# Designing a nanobody against a DUF3888 protein

The target is a DUF3888 domain-containing protein from Bacillaceae: MKRILFVIIVVSIFTPLKADAHSQQDIYLRDDLILELLAPQINKEIIDHFGTSKQYDCAQVINITKNEQGSYKFTVDLQMVTFEGAHNPPSYVVNMTLSNDDSGWNWRAIKFKSKLWDPTKKVPCRDPL

The starting binder is a nanobody: QVQLVETGGGLVQAGGSLRLSCVASGGTISNYYMGWFRQAPGKERDFVAGIDWKTGTTYYQDSVKGRFTISRDNAKNTVYLQMNSLKPEDTAVYYCKAVPRNSGRYRSSDEVWGRGTLVTVSS

Structure prediction before any mutation:
Amino acid sequence: MKRILFVIIVVSIFTPLKADAHSQQDIYLRDDLILELLAPQINKEIIDHFGTSKQYDCAQVINITKNEQGSYKFTVDLQMVTFEGAHNPPSYVVNMTLSNDDSGWNWRAIKFKSKLWDPTKKVPCRDPL
Amino acid sequence: QVQLVETGGGLVQAGGSLRLSCVASGGTISNYYMGWFRQAPGKERDFVAGIDWKTGTTYYQDSVKGRFTISRDNAKNTVYLQMNSLKPEDTAVYYCKAVPRNSGRYRSSDEVWGRGTLVTVSS
Repeated sequence: MKRILFVIIVVSIFTPLKADAHSQQDIYLRDDLILELLAPQINKEIIDHFGTSKQYDCAQVINITKNEQGSYKFTVDLQMVTFEGAHNPPSYVVNMTLSNDDSGWNWRAIKFKSKLWDPTKKVPCRDPL
Repeated sequence: QVQLVETGGGLVQAGGSLRLSCVASGGTISNYYMGWFRQAPGKERDFVAGIDWKTGTTYYQDSVKGRFTISRDNAKNTVYLQMNSLKPEDTAVYYCKAVPRNSGRYRSSDEVWGRGTLVTVSS
């Protein structure tokens, strides 16, 4: 009786993996929608920082905070990688924090950092959908 | 849909010159970034040179800077790559690429590639 229970417990450990994969895919899909909806503000912040527009890749939602319970005011931490032309150096890893806390309607950067990326290193991208 | 056809590849001696052409058809390219990429045997496809069609701004890989010149002819809907002082290391299949000129998130699904033209540089 006790030996059969240990075998059943070991088999049940392998069942959650499928549920996590579906949940991960849903998170990434929602993140892509967030990034697309925020694209006008992301582009404005890039122009304001670099003095010119840039394309970017490897965009990720790093963190989302609801600023107050019962509000729709958020703080969103984003990361992306800029490049010249079609994926040419120099590349910058950009971290920006956007919020709609001021008026509830308008997004703005409350933090913006960029770092020149070493082209010999793997670019920090999330796994593909 | 925009289509790209490369021409001008061939066999050339080291120190020689070649001019590659990329003719675009089937659409408007006035708001495209266009460029040349190359793939040597057993290597990944690498950037060579690019041009913002709208502004005329040019970009070059360090290894070709001063030897290669990218240019455009608006009337012929054509991008050129003038390759001078060729080296055996320049041997590759050369590809033309077009992407819409954007200020946003890169979309690989918007890339248009030619079929490539072989350049062989003998020593």

The site comprises the target's helical residues E36 and N43 and two loop stretches, spanning S53 to A59 and F83 to P90. Numbering runs sequentially along each chain, not by an antibody scheme. Nothing here is assayed: every structure and every effect on binding is a model's prediction. Each candidate is compared with the parent sequence, the best design so far.

## R to H at position 105

Does the H105 candidate show enhanced affinity over the parent sequence? Yes, predicted affinity is enhanced, and the mutation is kept.

In the binder's CDR3, R105 forms a salt bridge with target D32 and packs against L35, Y56 and A59, but lies near the like-charged R126. H105 rests on Y56, D57 and A59 and hydrogen-bonds to the A59 backbone. Binder K97 and V99 also gain contacts with target A86, and binder G104 with N43. A compact, mostly neutral ring may relieve repulsion enough to outweigh the lost bridge.

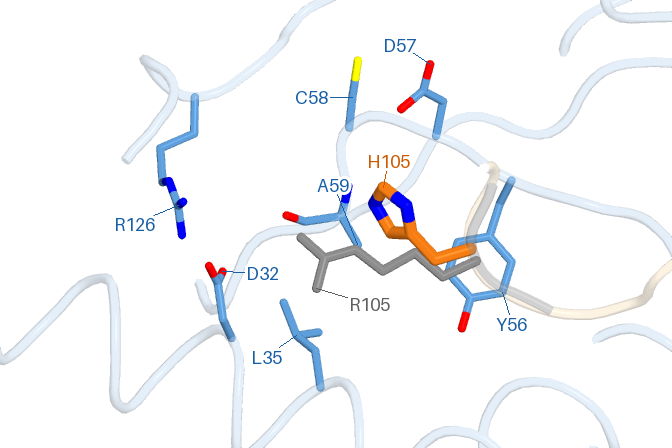
R to H at position 105, with the old side chain gray, the new one orange and target residues, including D32, Y56, A59 and R126, blue. Only one of the repeated predictions is pictured each time, with dashes for its possible hydrogen bonds; the text goes by what most predictions agree on, which may be fewer bonds.

## Y to K at position 59

Is binding increased, decreased or unchanged with K59? Greatly decreased, by prediction.

The binder's Y59, in CDR2, lies against target E84. Lysine might seem a natural partner for glutamate, yet no reliable complex emerges, suggesting that the ring matters more than an opposite charge.

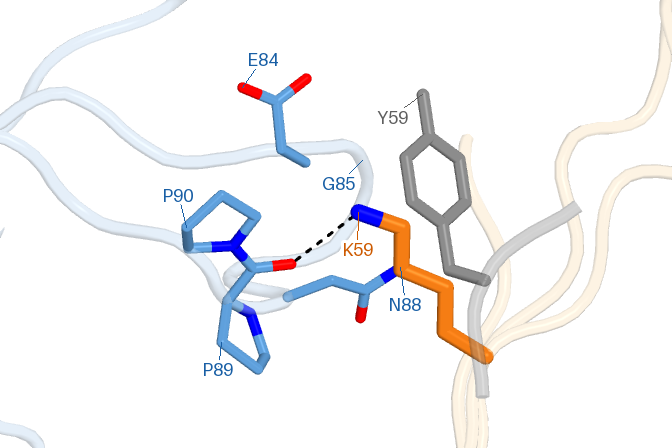
Y to K at position 59, with target E84, G85 and N88.

## Y to I at position 33 and S to Y at position 103

Should this pair be avoided? Yes, predicted binding drops sharply.

Binder Y33, in CDR1, covers target G85 and A86, while S103, in CDR3, only grazes N43 and Q55. The model cannot place this candidate convincingly, and either mutation could be responsible.

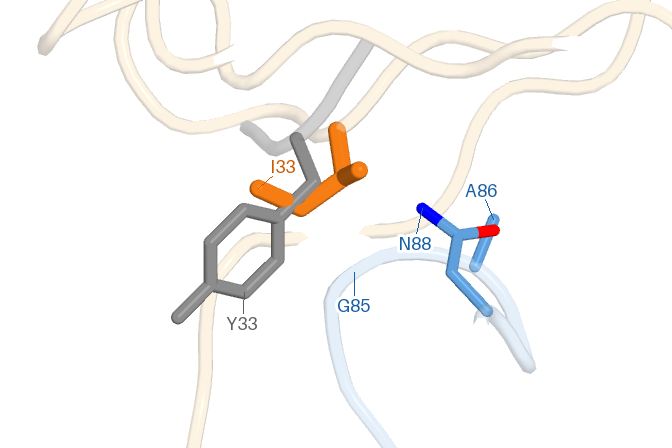
Y to I at position 33, with target G85, A86 and N88.

## G to L at position 104 and H to M at position 105

So if we introduce L104 and M105, does binding go down? Yes, it is predicted to fall steeply.

Binder G104 hydrogen-bonds through its backbone to target N43 and Y56. Leucine may crowd that close approach, and methionine cannot copy histidine's polar ring. With no dependable pose, these effects remain inseparable.

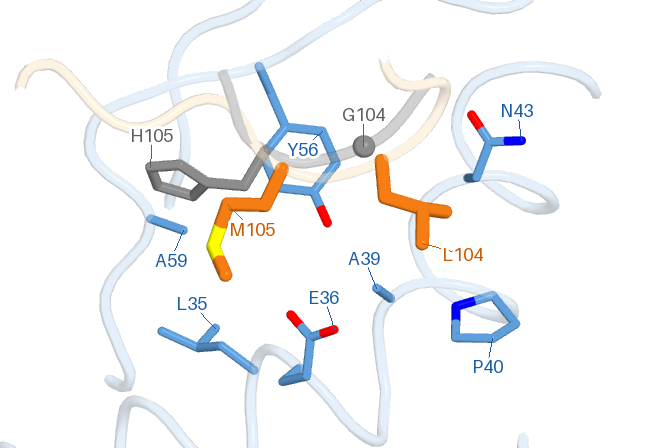
G to L at position 104 and H to M at position 105, with target N43, Y56 and A59.

## V to T at position 99

Could you say whether T99 is favorable for binding? No, it is predicted to be strongly unfavorable.

Binder V99, in CDR3, packs against target A86. Threonine has nearly the same shape, yet the docking becomes uncertain. Its hydroxyl may be a poor substitute for a methyl at this nonpolar contact.

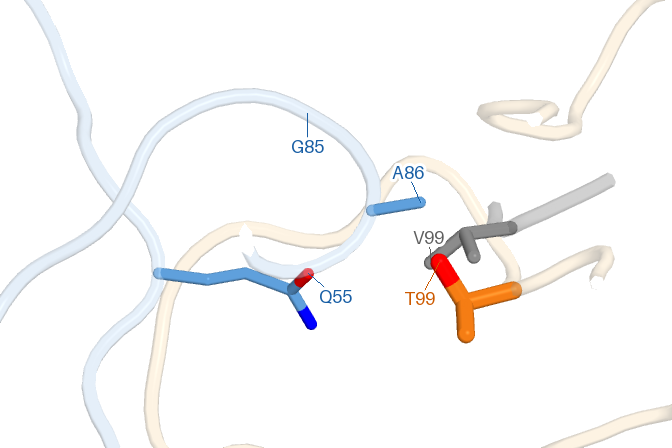
V to T at position 99, with target Q55, G85 and A86.

## N to S at position 102 and H to S at position 105

Does this double serine candidate show enhanced affinity? No, computed affinity is greatly diminished.

The binder's N102 makes a backbone hydrogen bond with target Q55, and H105 fits against Y56, D57 and A59. No clear binding mode survives. Lost ring packing is a plausible cause, but neither mutation is tested alone.

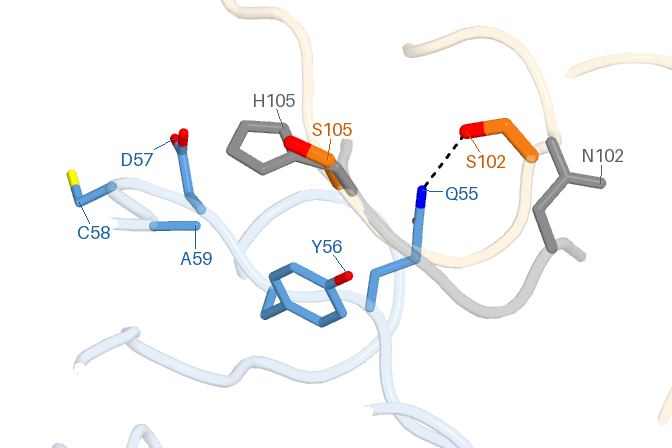
N to S at position 102 and H to S at position 105, with target Q55, Y56, D57 and A59.

## H to S at position 105 and Y to S at position 106

Do these two serines increase binding, decrease it or leave it unchanged? They are expected to decrease it greatly.

Binder Y106 pairs backbones with target Y56 and packs against D57, F83 and H87, touching both loop stretches. Removing two neighboring rings probably strips away too much surface, and the model finds no trustworthy arrangement.

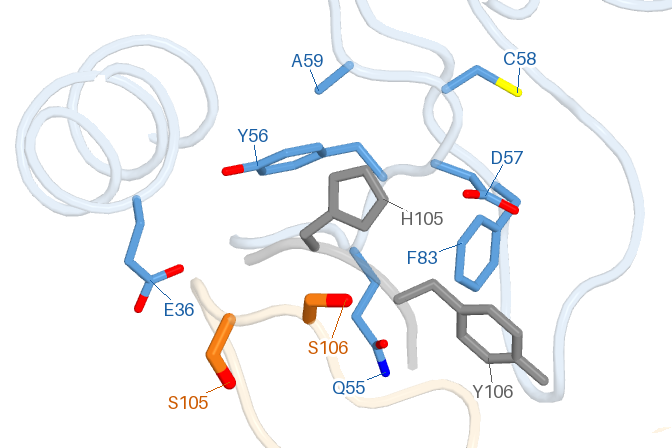
H to S at position 105 and Y to S at position 106, laid onto the parent's pose with target Y56, D57 and F83.

## G to S at position 104

Should S104 be avoided? Yes, modelled binding drops heavily.

Even this small side chain, introduced alone, leaves no credible pose. Binder G104's hydrogen bonds to target N43 and Y56 may depend on a tight fit or on backbone angles that favor glycine.

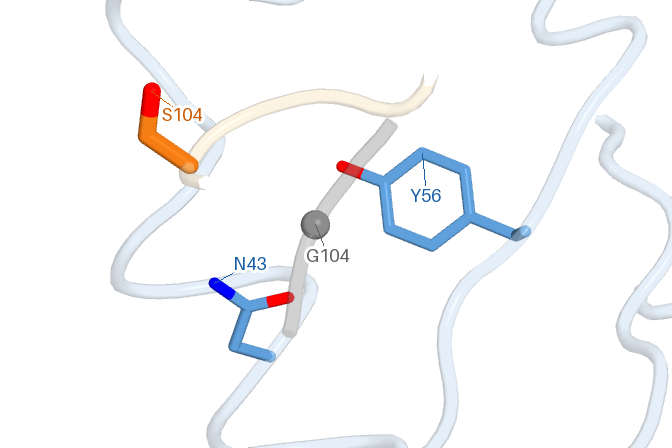
G to S at position 104, laid onto the parent's pose with target N43 and Y56.

## S to Y at position 103 and G to K at position 104

So if we introduce Y103 and K104, does binding go down? Yes, the prediction is a large drop.

Two bulky binder residues replace small ones near target N43, Q55 and Y56, and the complex becomes doubtful. Losing glycine could suffice, so this says little about tyrosine.

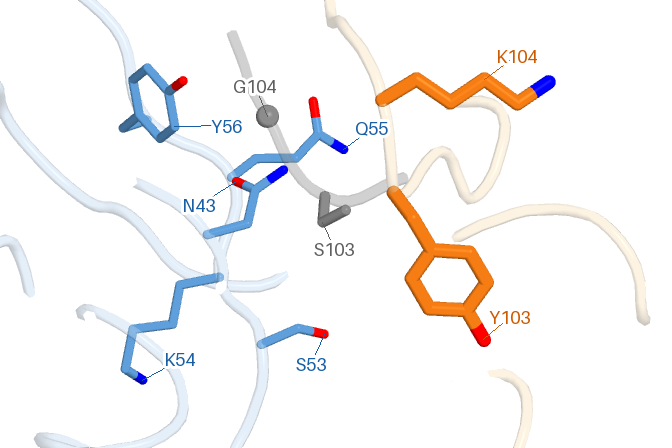
S to Y at position 103 and G to K at position 104, laid onto the parent's pose with target N43, Q55 and Y56.

## S to I at position 103

Would you call I103 a favorable change? Yes, it is predicted to be favorable, and it joins H105 in the parent sequence.

Binder S103 skims target N43 and Q55; isoleucine adds only a light touch on S53. Next door, G104 gains a backbone hydrogen bond to Q55. The branched side chain may steady the loop, since its own contacts explain little.

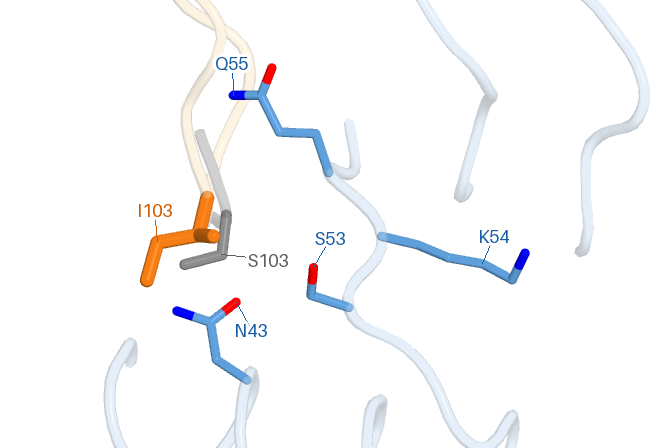
S to I at position 103, with target N43, S53 and Q55.

## I to F at position 103 and G to N at position 104

Does this candidate show enhanced affinity over the parent sequence? No, predicted affinity is much diminished.

Binder G104 now bonds to target N43, Q55 and Y56. Asparagine can adopt some of glycine's unusual backbone angles, but this candidate has no convincing pose. Phenylalanine's share of the loss is unknown.

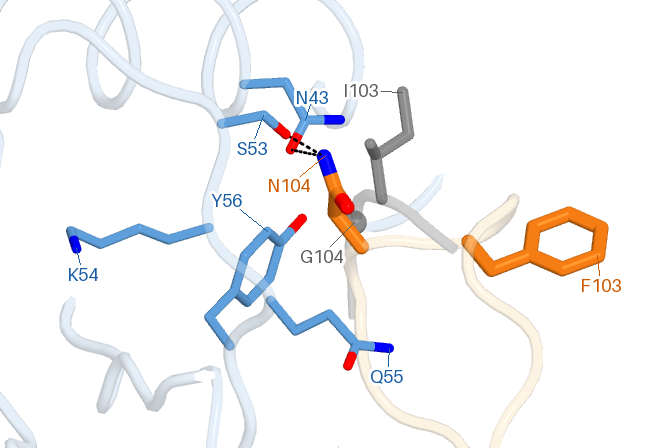
I to F at position 103 and G to N at position 104, with target N43, S53, Q55 and Y56.

## R to K at position 107

Is binding increased, decreased or unchanged with K107? Markedly decreased, according to the model.

Binder R107, in CDR3, forms a salt bridge with target E36. Lysine keeps the charge but holds no stable contact, and G104 loses its bond to Q55. Arginine's reach and broad guanidinium group probably matter.

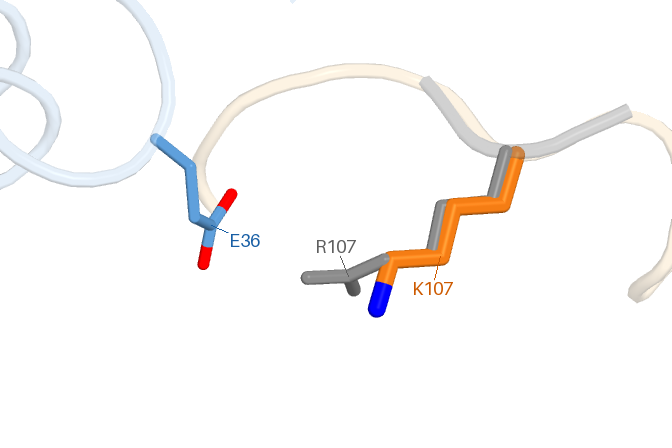
R to K at position 107, with target E36.

## K to S at position 97

Should S97 be avoided? Yes, predicted binding drops.

From the base of CDR3, binder K97 hydrogen-bonds to the backbone of target A86. Serine, apparently too short, makes no lasting contact. The binder's framework residue F47 also loses its packing on target P89, and G104 its bond to Q55.

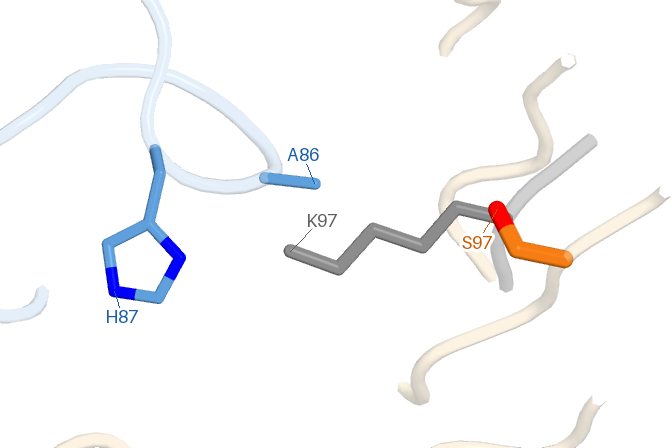
K to S at position 97, with target A86 and H87.

## Y to E at position 106

So if we introduce E106, does binding go down? Yes, it is expected to plunge.

Glutamate removes the binder ring that lies against target F83 and H87, and brings a negative charge near D57. Both effects could explain why the model settles on no reliable placement.

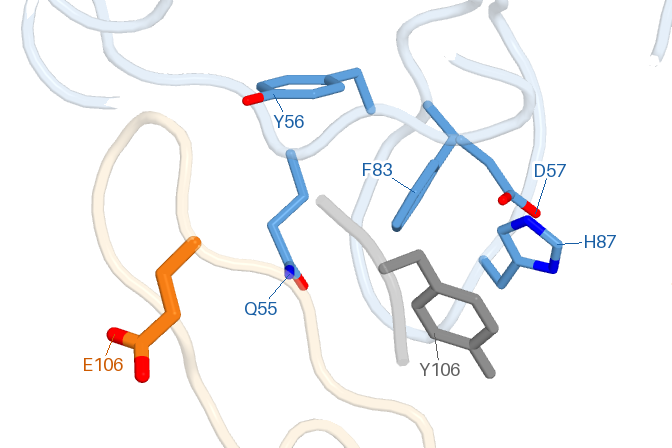
Y to E at position 106, laid onto the parent's pose with target D57, F83 and H87.

## Y to R at position 33 and M to W at position 34

Could you say whether this pair is favorable? Yes, it is computed to be favorable, and both mutations are carried forward.

Binder R33 keeps tyrosine's packing on target G85 and A86 and adds a hydrogen bond to Q55, as suits a long chain with a polar tip. Its CDR1 neighbor W34, like methionine, only brushes A86. The new bond is a tempting explanation, but neither mutation is isolated.

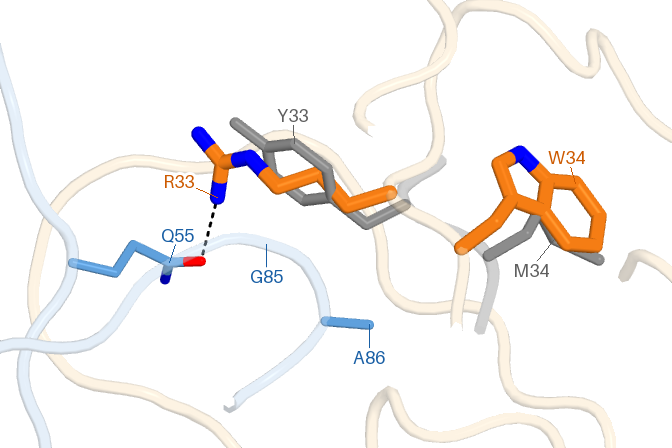
Y to R at position 33 and M to W at position 34, with target Q55, G85 and A86.

## Y to M at position 59

Does the M59 candidate show enhanced affinity? No, modelled affinity is sharply diminished.

In this parent, binder Y59 hydrogen-bonds to target E84 and packs against E84 and G85. Methionine retains only the E84 packing, and a new contact between binder I103 and target N43 does not compensate. Together with the lysine result, this suggests a need for tyrosine's ring and hydroxyl.

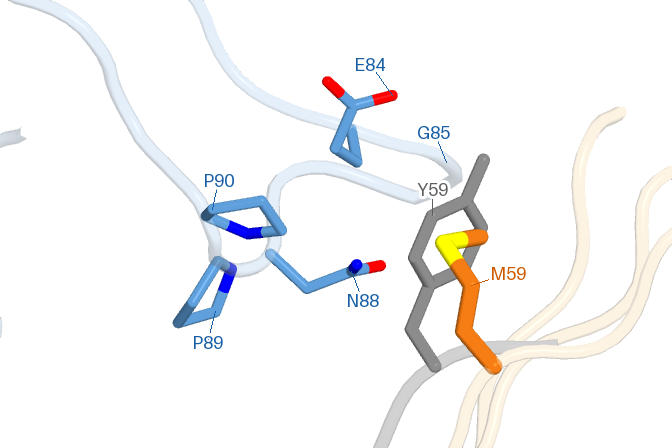
Y to M at position 59, with target E84, G85 and N88.

## G to S at position 50 and V to I at position 99

Does this pair increase binding, decrease it or leave it unchanged? The model predicts a large decrease.

Binder G50, in CDR2, scarcely meets target N88, while V99 sits against A86. Either enlargement might crowd that target loop, but without a dependable pose the cause stays open.

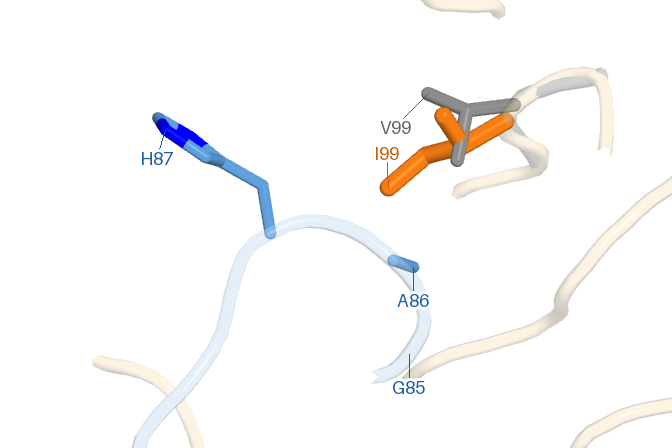
V to I at position 99, laid onto the parent's pose with target G85, A86 and H87.

## The resulting design and what the target wants

The best design carries R33, W34, I103 and H105: QVQLVETGGGLVQAGGSLRLSCVASGGTISNYRWGWFRQAPGKERDFVAGIDWKTGTTYYQDSVKGRFTISRDNAKNTVYLQMNSLKPEDTAVYYCKAVPRNIGHYRSSDEVWGRGTLVTVSS

It is predicted to bind far better than the starting nanobody, though confidence in its interface is only moderate.

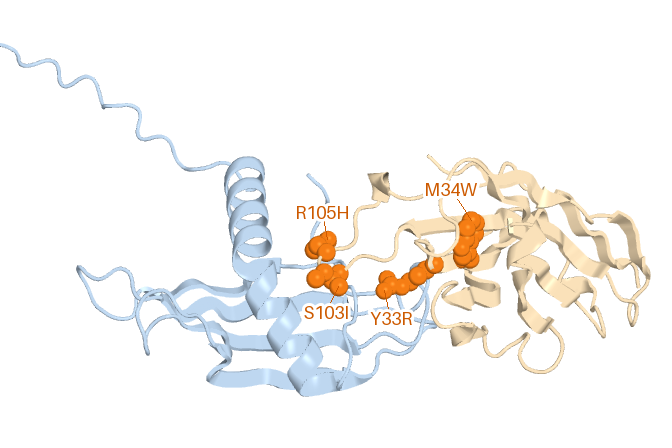
The whole final complex, with the target pale blue, the binder pale orange and side chains that differ from the start as orange spheres.

The predictions favor a CDR3 that pairs backbones with target Y56. That calls for glycine at binder position 104, histidine at 105 against Y56, D57 and A59, tyrosine at 106 against F83 and H87, and arginine at 107 for E36. Isoleucine is preferred to serine at 103, despite little direct contact.

Along target E84 to P89, they favor the binder's long K97 and nonpolar V99 at A86, and Y59 at E84, with F47 resting on N88 and P89. R33, which also reaches Q55, is supported only together with W34.

The predictions argue against adding a side chain at binder position 104, placing an acid at 106, shortening K97 or replacing Y59. Even look-alike substitutions, threonine at 99 and lysine at 107, carry a large predicted cost.